# A minibinder against streptococcal ribonuclease P protein

The starting design is a 63-residue minibinder that lays a short strand along the edge of its target's sheet, with loops and helices closing in around it. The target is the protein component of ribonuclease P from Streptococcus.

Target sequence: MKKTHRVKSDKDFKAIFDYGKSAANRHFVLYYLDKNYPHYRVGLSVSKKLGNAVVRNNIKRKIRHAFMELSQDIDHKDYVIIARKGVENLDYQAIKKNMIHVFSIAKCYSKKG

Starting design: EEELIRKAIAEHEFEGFKDYEYFVRKMKKFERKYAKQGKSLEERFGDDPEELMIAFLESLPKQ

All structures and binding outcomes here are predicted by computation, and none is measured.

The binder's strand, residues 12 to 14, runs beside target Ser45 and Ser47, while binder Glu13 and Glu15 reach the target's basic Arg56, Lys60 and Arg64. The binder's second helix faces target Lys14, Phe17 and Asp18, and its fourth helix crosses the target's sheet from Lys49 to Ser22. Each step mutates the parent, the best design so far.

## The strand and the fourth helix

His12Phe replaces a strand histidine that hydrogen-bonds to target Ser45 and rests against Ser47. The resulting design is predicted to bind more tightly and becomes the parent. The phenyl ring lies against target Val46, Ser47 and Ile82, and binder Glu13 gains a backbone hydrogen bond with target Val46. This partly nonpolar site seems to reward packing over the lost polar bond.

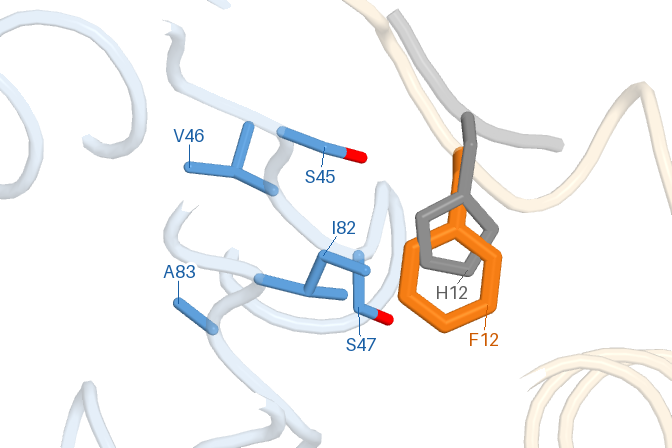
His12Phe beside target Ser45, Val46, Ser47 and Ile82, with the old side chain gray, the new one orange and target residues blue. In every panel, a dashed line is a polar contact in that particular model; the discussion ignores those that don't recur across predictions.

Phe14Leu and Lys26His alter a ring touching target Phe17 and Ser45 and a lysine paired with target Asp18. The variant is dropped, as its modelled binding is worse. The leucine reaches target Phe13 and Phe17, but the histidine finds no steady partner. The missing salt bridge may be responsible, as may the loss of a strand hydrogen bond to target Ser45.

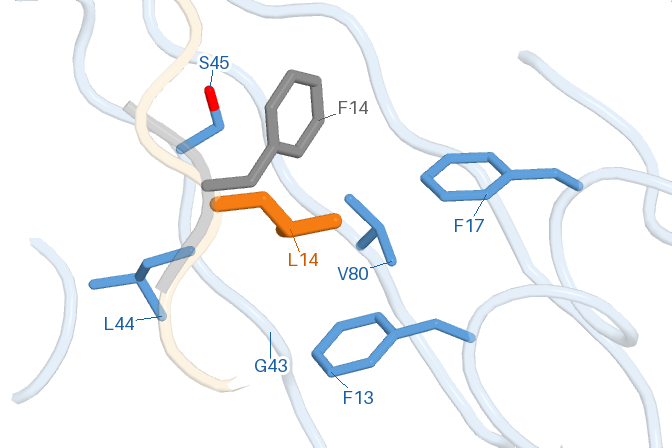
Phe14Leu near target Phe13, Phe17 and Ser45.

Leu57Phe enlarges a residue that contacts target Ile82 and bonds through its backbone to target Tyr31. Computed binding comes out weaker than the parent's. The ring keeps both contacts and adds packing against target Phe17 and Tyr31, so the contacts do not explain the loss.

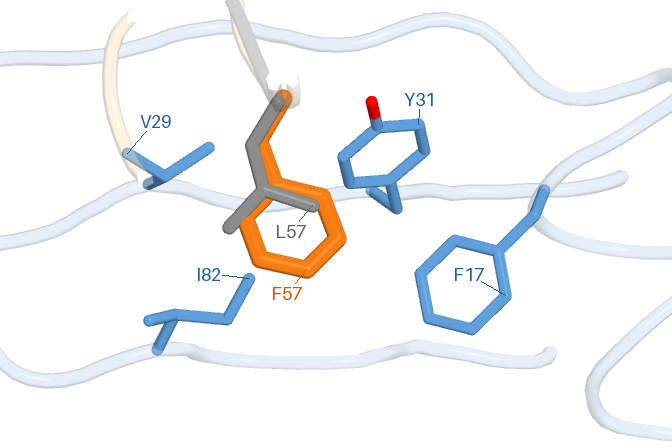
Leu57Phe among target Phe17, Val29, Tyr31 and Ile82.

Phe14Asn removes the ring from target Phe17 and Ser45, while Leu60Met changes a leucine lying on target Tyr31. The result is predicted to be a looser binder. The asparagine hydrogen-bonds to target Ser45, and the methionine meets target Phe17 in place of Tyr31. One polar bond may be poor compensation for the lost packing.

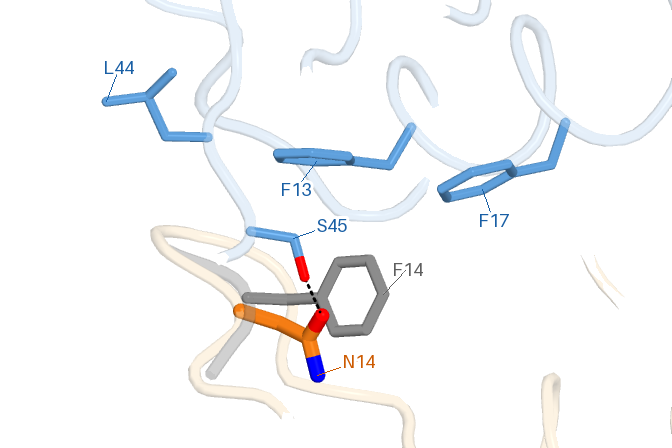
Phe14Asn beside target Phe13, Phe17 and Ser45.

Glu50Tyr replaces a glutamate engaging target Ser47, Lys49 and Lys85, and Leu60Asn replaces the leucine on target Tyr31. This variant is kept as the parent, with better predicted binding. The tyrosine gives up a salt bridge to target Lys49 but lies against all three residues, retaining a bond to the Lys85 backbone. The asparagine hydrogen-bonds to target Tyr31 and the backbone of target Phe17. Either the broader packing or the new bonds could supply the gain.

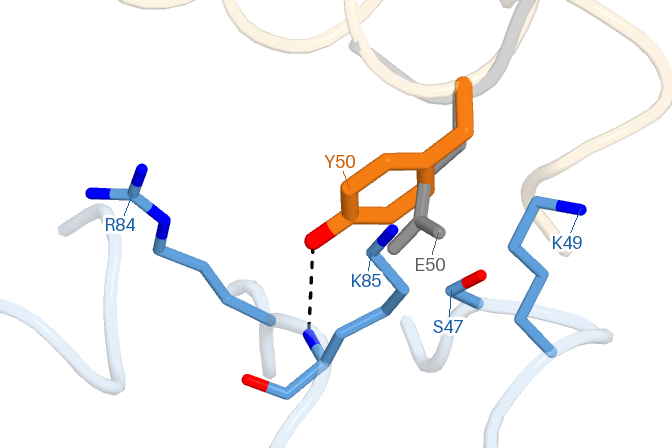
Glu50Tyr among target Ser47, Lys49, Arg84 and Lys85.

Phe14Gln changes a ring now touching target Phe13, Phe17, Ser45, Val80 and Ile82, and Leu57Val shortens the leucine on target Tyr31 and Ile82. Predicted binding comes out far weaker. The binder can no longer be placed reliably, perhaps because two contacts with one hydrophobic patch are weakened at once.

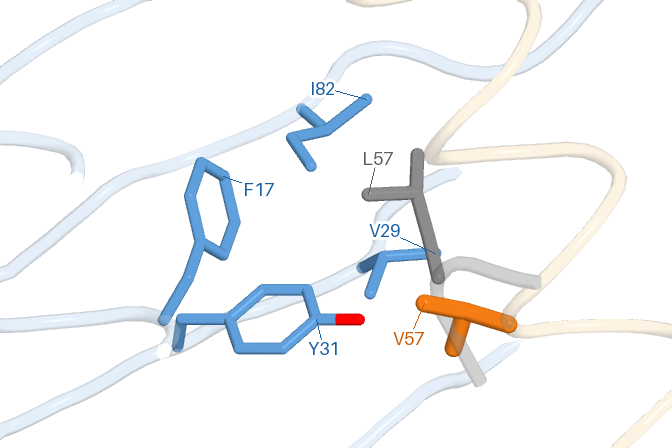
Leu57Val with target Phe17, Val29, Tyr31 and Ile82.

## The margins of the interface

Ala10Asp puts an acid at a position whose backbone bonds to target Lys48. The resulting binder is expected to hold about as tightly as the parent, which stays. The backbone bond persists and no salt bridge appears, suggesting that this side chain contributes little.

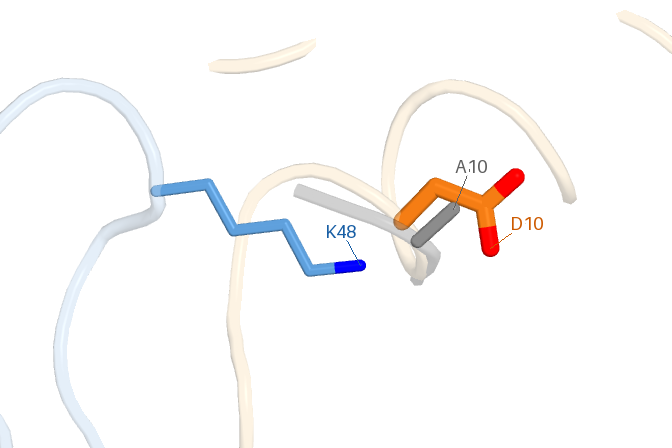
Ala10Asp next to target Lys48.

Glu58Tyr changes a glutamate that touches target Ala24 and pairs with Arg84; Pro61Ser changes a proline against target Lys21, Ser22 and Tyr31. The variant is set aside for poorer predicted binding. The tyrosine hydrogen-bonds to target Arg84, and the serine bonds to target Ser22 but leaves Tyr31. These bonds may not repay the lost salt bridge and the loss of a backbone bond between binder Glu13 and target Val46.

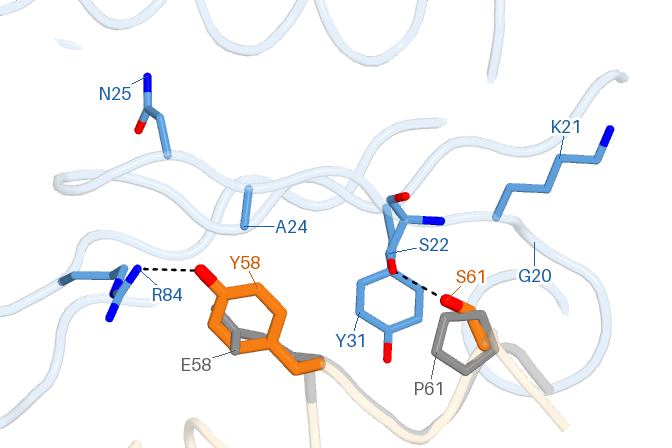
Pro61Ser and Glu58Tyr with target Lys21, Ser22, Ala24, Tyr31 and Arg84.

## The aromatic patch and its charged neighbours

Phe14Val shrinks the ring in the target's hydrophobic patch, and Lys26Arg exchanges the partner of target Asp18. Modelled binding comes out about equal, and the parent is retained. The valine touches only target Phe13, while the arginine keeps the salt bridge and adds a bond to the backbone of target Phe17. The ring is thus dispensable in this pairing, possibly because valine suits a strand or because arginine compensates.

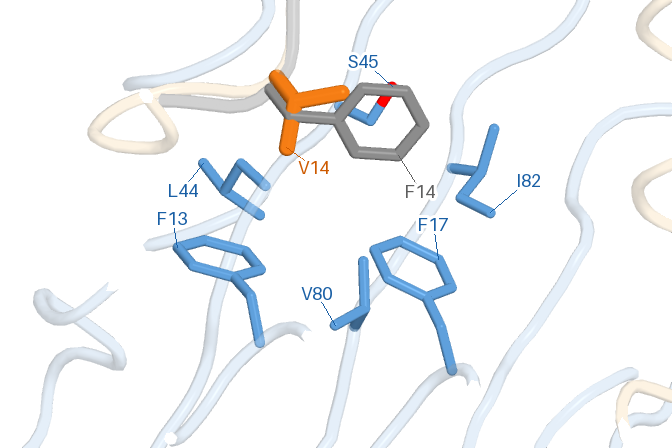
Phe14Val facing target Phe13, Phe17, Val80 and Ile82.

Lys18His alters a loop residue whose backbone bonds to target Asp10, and Tyr22Asn removes a ring spanning target Lys14, Phe17 and Asp18. The design is computed to bind more loosely. The histidine preserves the backbone bond, but the asparagine reaches only target Lys14, and binder Asp19 loses contacts too. Reduced cover of the target's helix is a plausible cause.

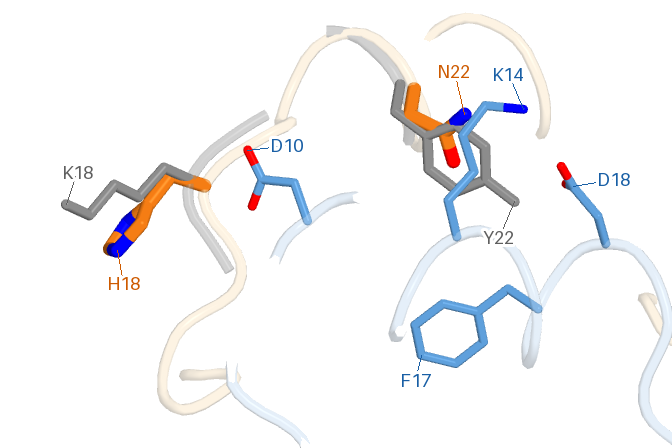
Tyr22Asn and Lys18His near target Asp10, Lys14, Phe17 and Asp18.

Glu11Arg and Glu15Phe replace two acids, the first paired with target Lys49 and the second with target Lys60 and Arg64. Both also make backbone bonds to the target. The variant is discarded, with far worse predicted binding. No dependable bound arrangement emerges. Removing two negative charges and adding a positive one probably conflicts with this basic surface.

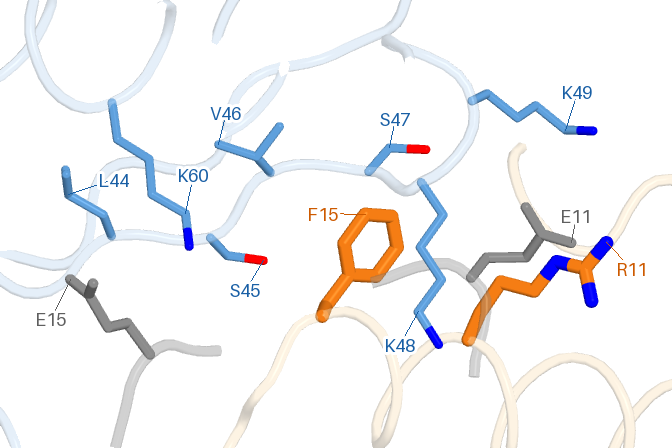
Glu15Phe and Glu11Arg, laid onto the parent's pose, near target Leu44, Lys48, Lys49 and Lys60.

Phe14Met substitutes a flexible chain for the ring in the hydrophobic patch, and Ile54Phe enlarges a residue resting on target Arg84. Binding is predicted to come out weaker. The methionine retains only target Phe17 and Ser45, while the new ring adds target Val29 and Ile82. Packing gained on the helix may fail to replace that lost on the strand.

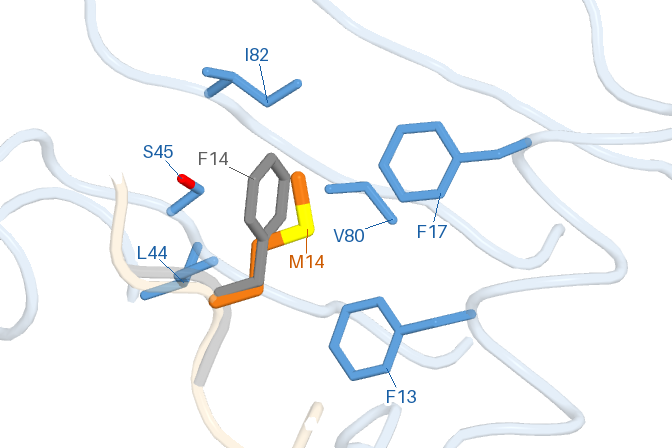
Phe14Met among target Phe13, Phe17, Ser45 and Ile82.

## The second helix and the tip of the fourth

Tyr22Asp replaces the ring across target Lys14, Phe17 and Asp18, and Pro61Thr the proline on target Lys21, Ser22 and Tyr31. The outcome is a far looser binder in the prediction. The aspartate still touches target Lys14 but sits close to the like-charged Asp18, and the threonine contacts only target Ser22. Repulsion probably compounds the loss of packing at both sites.

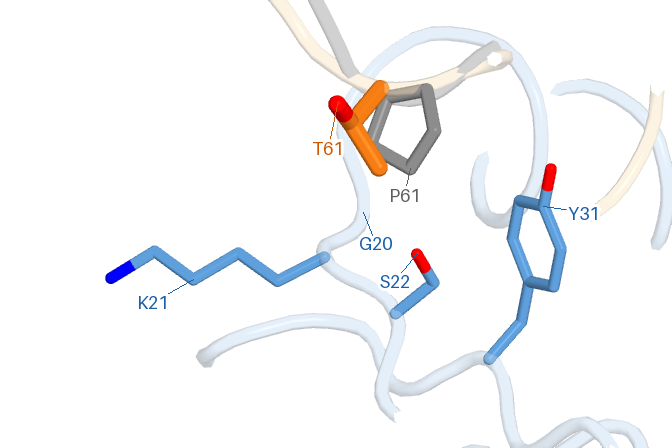
Pro61Thr beside target Lys21, Ser22 and Tyr31.

Glu31Arg reverses a charge with no steady target contact, while Pro61Gly removes the proline ring from target Lys21, Ser22 and Tyr31. The variant is predicted to bind better and is carried forward. The glycine forms a backbone-to-backbone hydrogen bond with target Ser22, and its backbone also bonds to target Tyr31. Unlike proline, glycine has an amide hydrogen and a flexible backbone, which may let it pair with the target's strand. The arginine makes no steady contact, though an indirect contribution cannot be excluded.

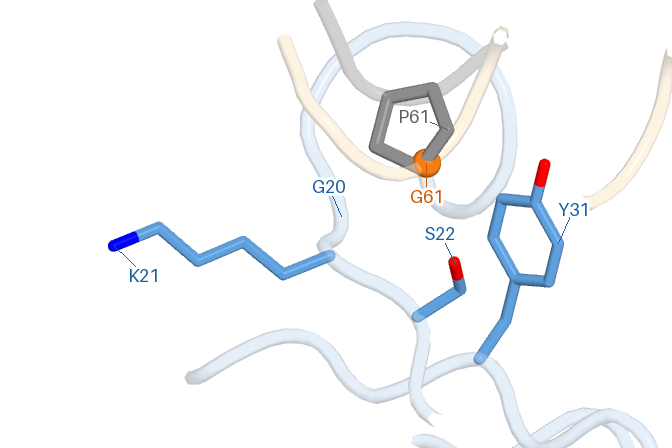
Pro61Gly beside target Gly20, Lys21, Ser22 and Tyr31.

Arg25Glu reverses a positive charge lying near target Lys14. Computed binding comes out level with the parent's, and the mutation is not retained. The like-charge encounter disappears without a salt bridge forming, so the original repulsion was probably minor.

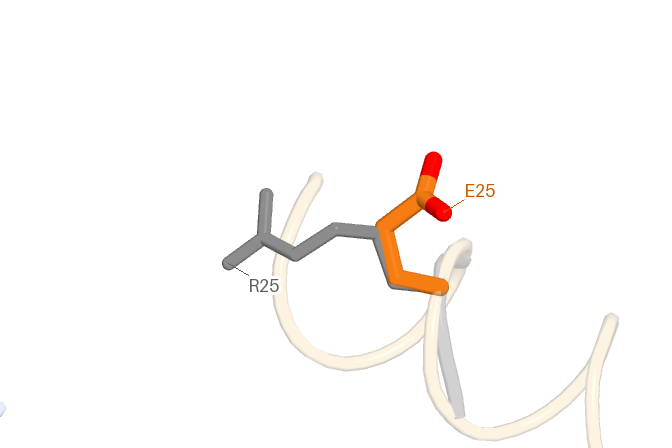
Arg25Glu, with no target residue near enough to be drawn.

Tyr22Phe takes the hydroxyl from a residue that covers target Lys14, Phe17 and Asp18 and hydrogen-bonds to the last. The resulting binder is predicted to be about as tight as the parent, which stands. All three packing contacts survive without the hydrogen bond, implying that the ring does the useful work.

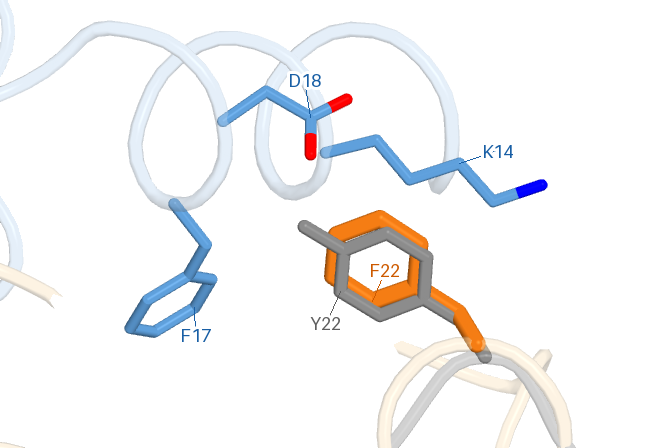
Tyr22Phe against target Lys14, Phe17 and Asp18.

Glu11Gln neutralizes the partner of target Lys49, and Gly61His adds a side chain where the backbone bonds to target Ser22 and Tyr31. The variant is dropped for worse modelled binding. The glutamine makes backbone bonds to target Ser47 and Lys48 but no salt bridge, and the histidine only grazes target Lys21 and Ser22. Either the lost charge pair or the lost bonds at the helix tip could account for this.

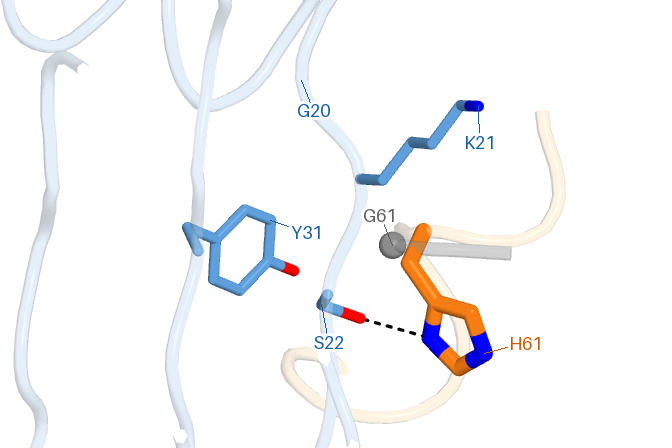
Gly61His near target Lys21, Ser22 and Tyr31.

Ala10Asp and Tyr22Phe together revisit the backbone contact with target Lys48 and the ring over target Lys14, Phe17 and Asp18. Predicted binding comes out about equal, leaving the parent in place. The backbone bond and ring packing persist, consistent with each mutation's neutral showing alone.

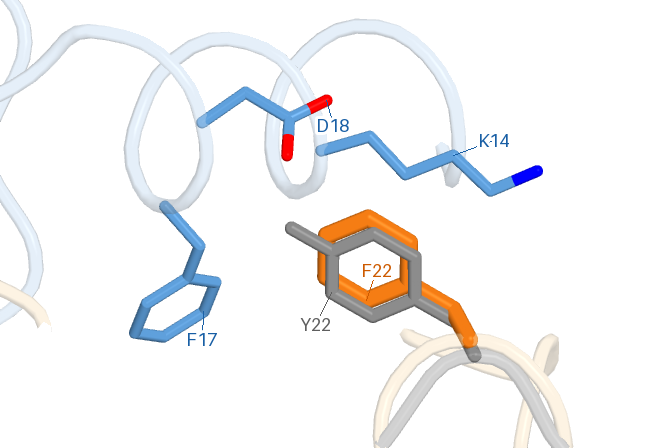
Tyr22Phe alongside target Lys14, Phe17 and Asp18.

Tyr22Phe, at that same ring, is paired with Tyr34Leu, at a second-helix position without steady target contact. This design is expected to bind more loosely and is not kept. The phenylalanine packs as before and the leucine has no steady partner, yet the binder loses strand contacts with target Val46 and its salt bridge to target Lys49. Since Tyr22Phe alone is neutral, Tyr34Leu is the likely cause, perhaps acting through the binder's own fold.

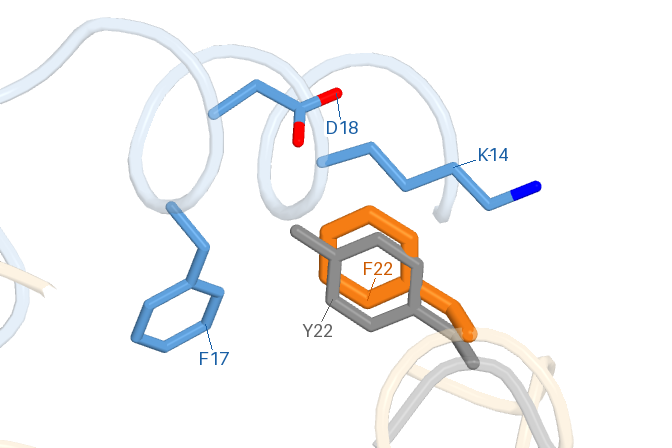
Tyr22Phe with target Lys14, Phe17 and Asp18.

## The interface as a whole

The best design carries His12Phe, Glu31Arg, Glu50Tyr, Leu60Asn and Pro61Gly. It is predicted to bind far better than the starting design, with a confidently modelled interface.

Final design: EEELIRKAIAEFEFEGFKDYEYFVRKMKKFRRKYAKQGKSLEERFGDDPYELMIAFLESNGKQ

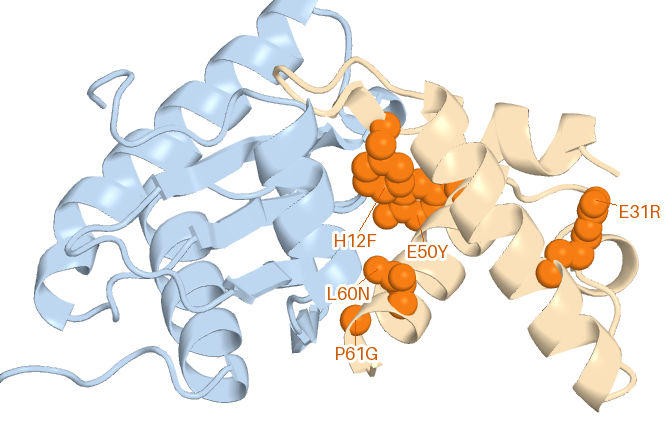
The final complex, with the target pale blue, the binder pale orange and side chains that differ from the start as orange spheres.

The predictions favor a binder strand that pairs with the target's backbone around Leu44 to Lys48 and presents nonpolar side chains. Phenylalanine at binder position 12 is the one gain traced to a single mutation. Phenylalanine also serves at 14, where only valine, accompanied by Lys26Arg, matches it. Around the strand, acids at binder positions 11, 13 and 15 complement the target's lysines and arginines.

On the binder's second helix, the predictions favor an aromatic ring at 22 and lysine or arginine at 26, facing target Asp18. On the fourth, they favor Tyr50 together with Asn60, aliphatic residues at 54 and 57, glutamate at 58 and glycine at 61, although most of these preferences rest on paired mutations. Binder positions 10 and 25 tolerate acids without predicted benefit.

The changes to avoid are those that accompany weaker predicted binding: polar residues in place of the binder's rings at 14 and 22, loss of its acids facing the basic surface, added bulk at 57 or 61, and leucine in place of its Tyr34, even though that residue makes no steady contact with the target.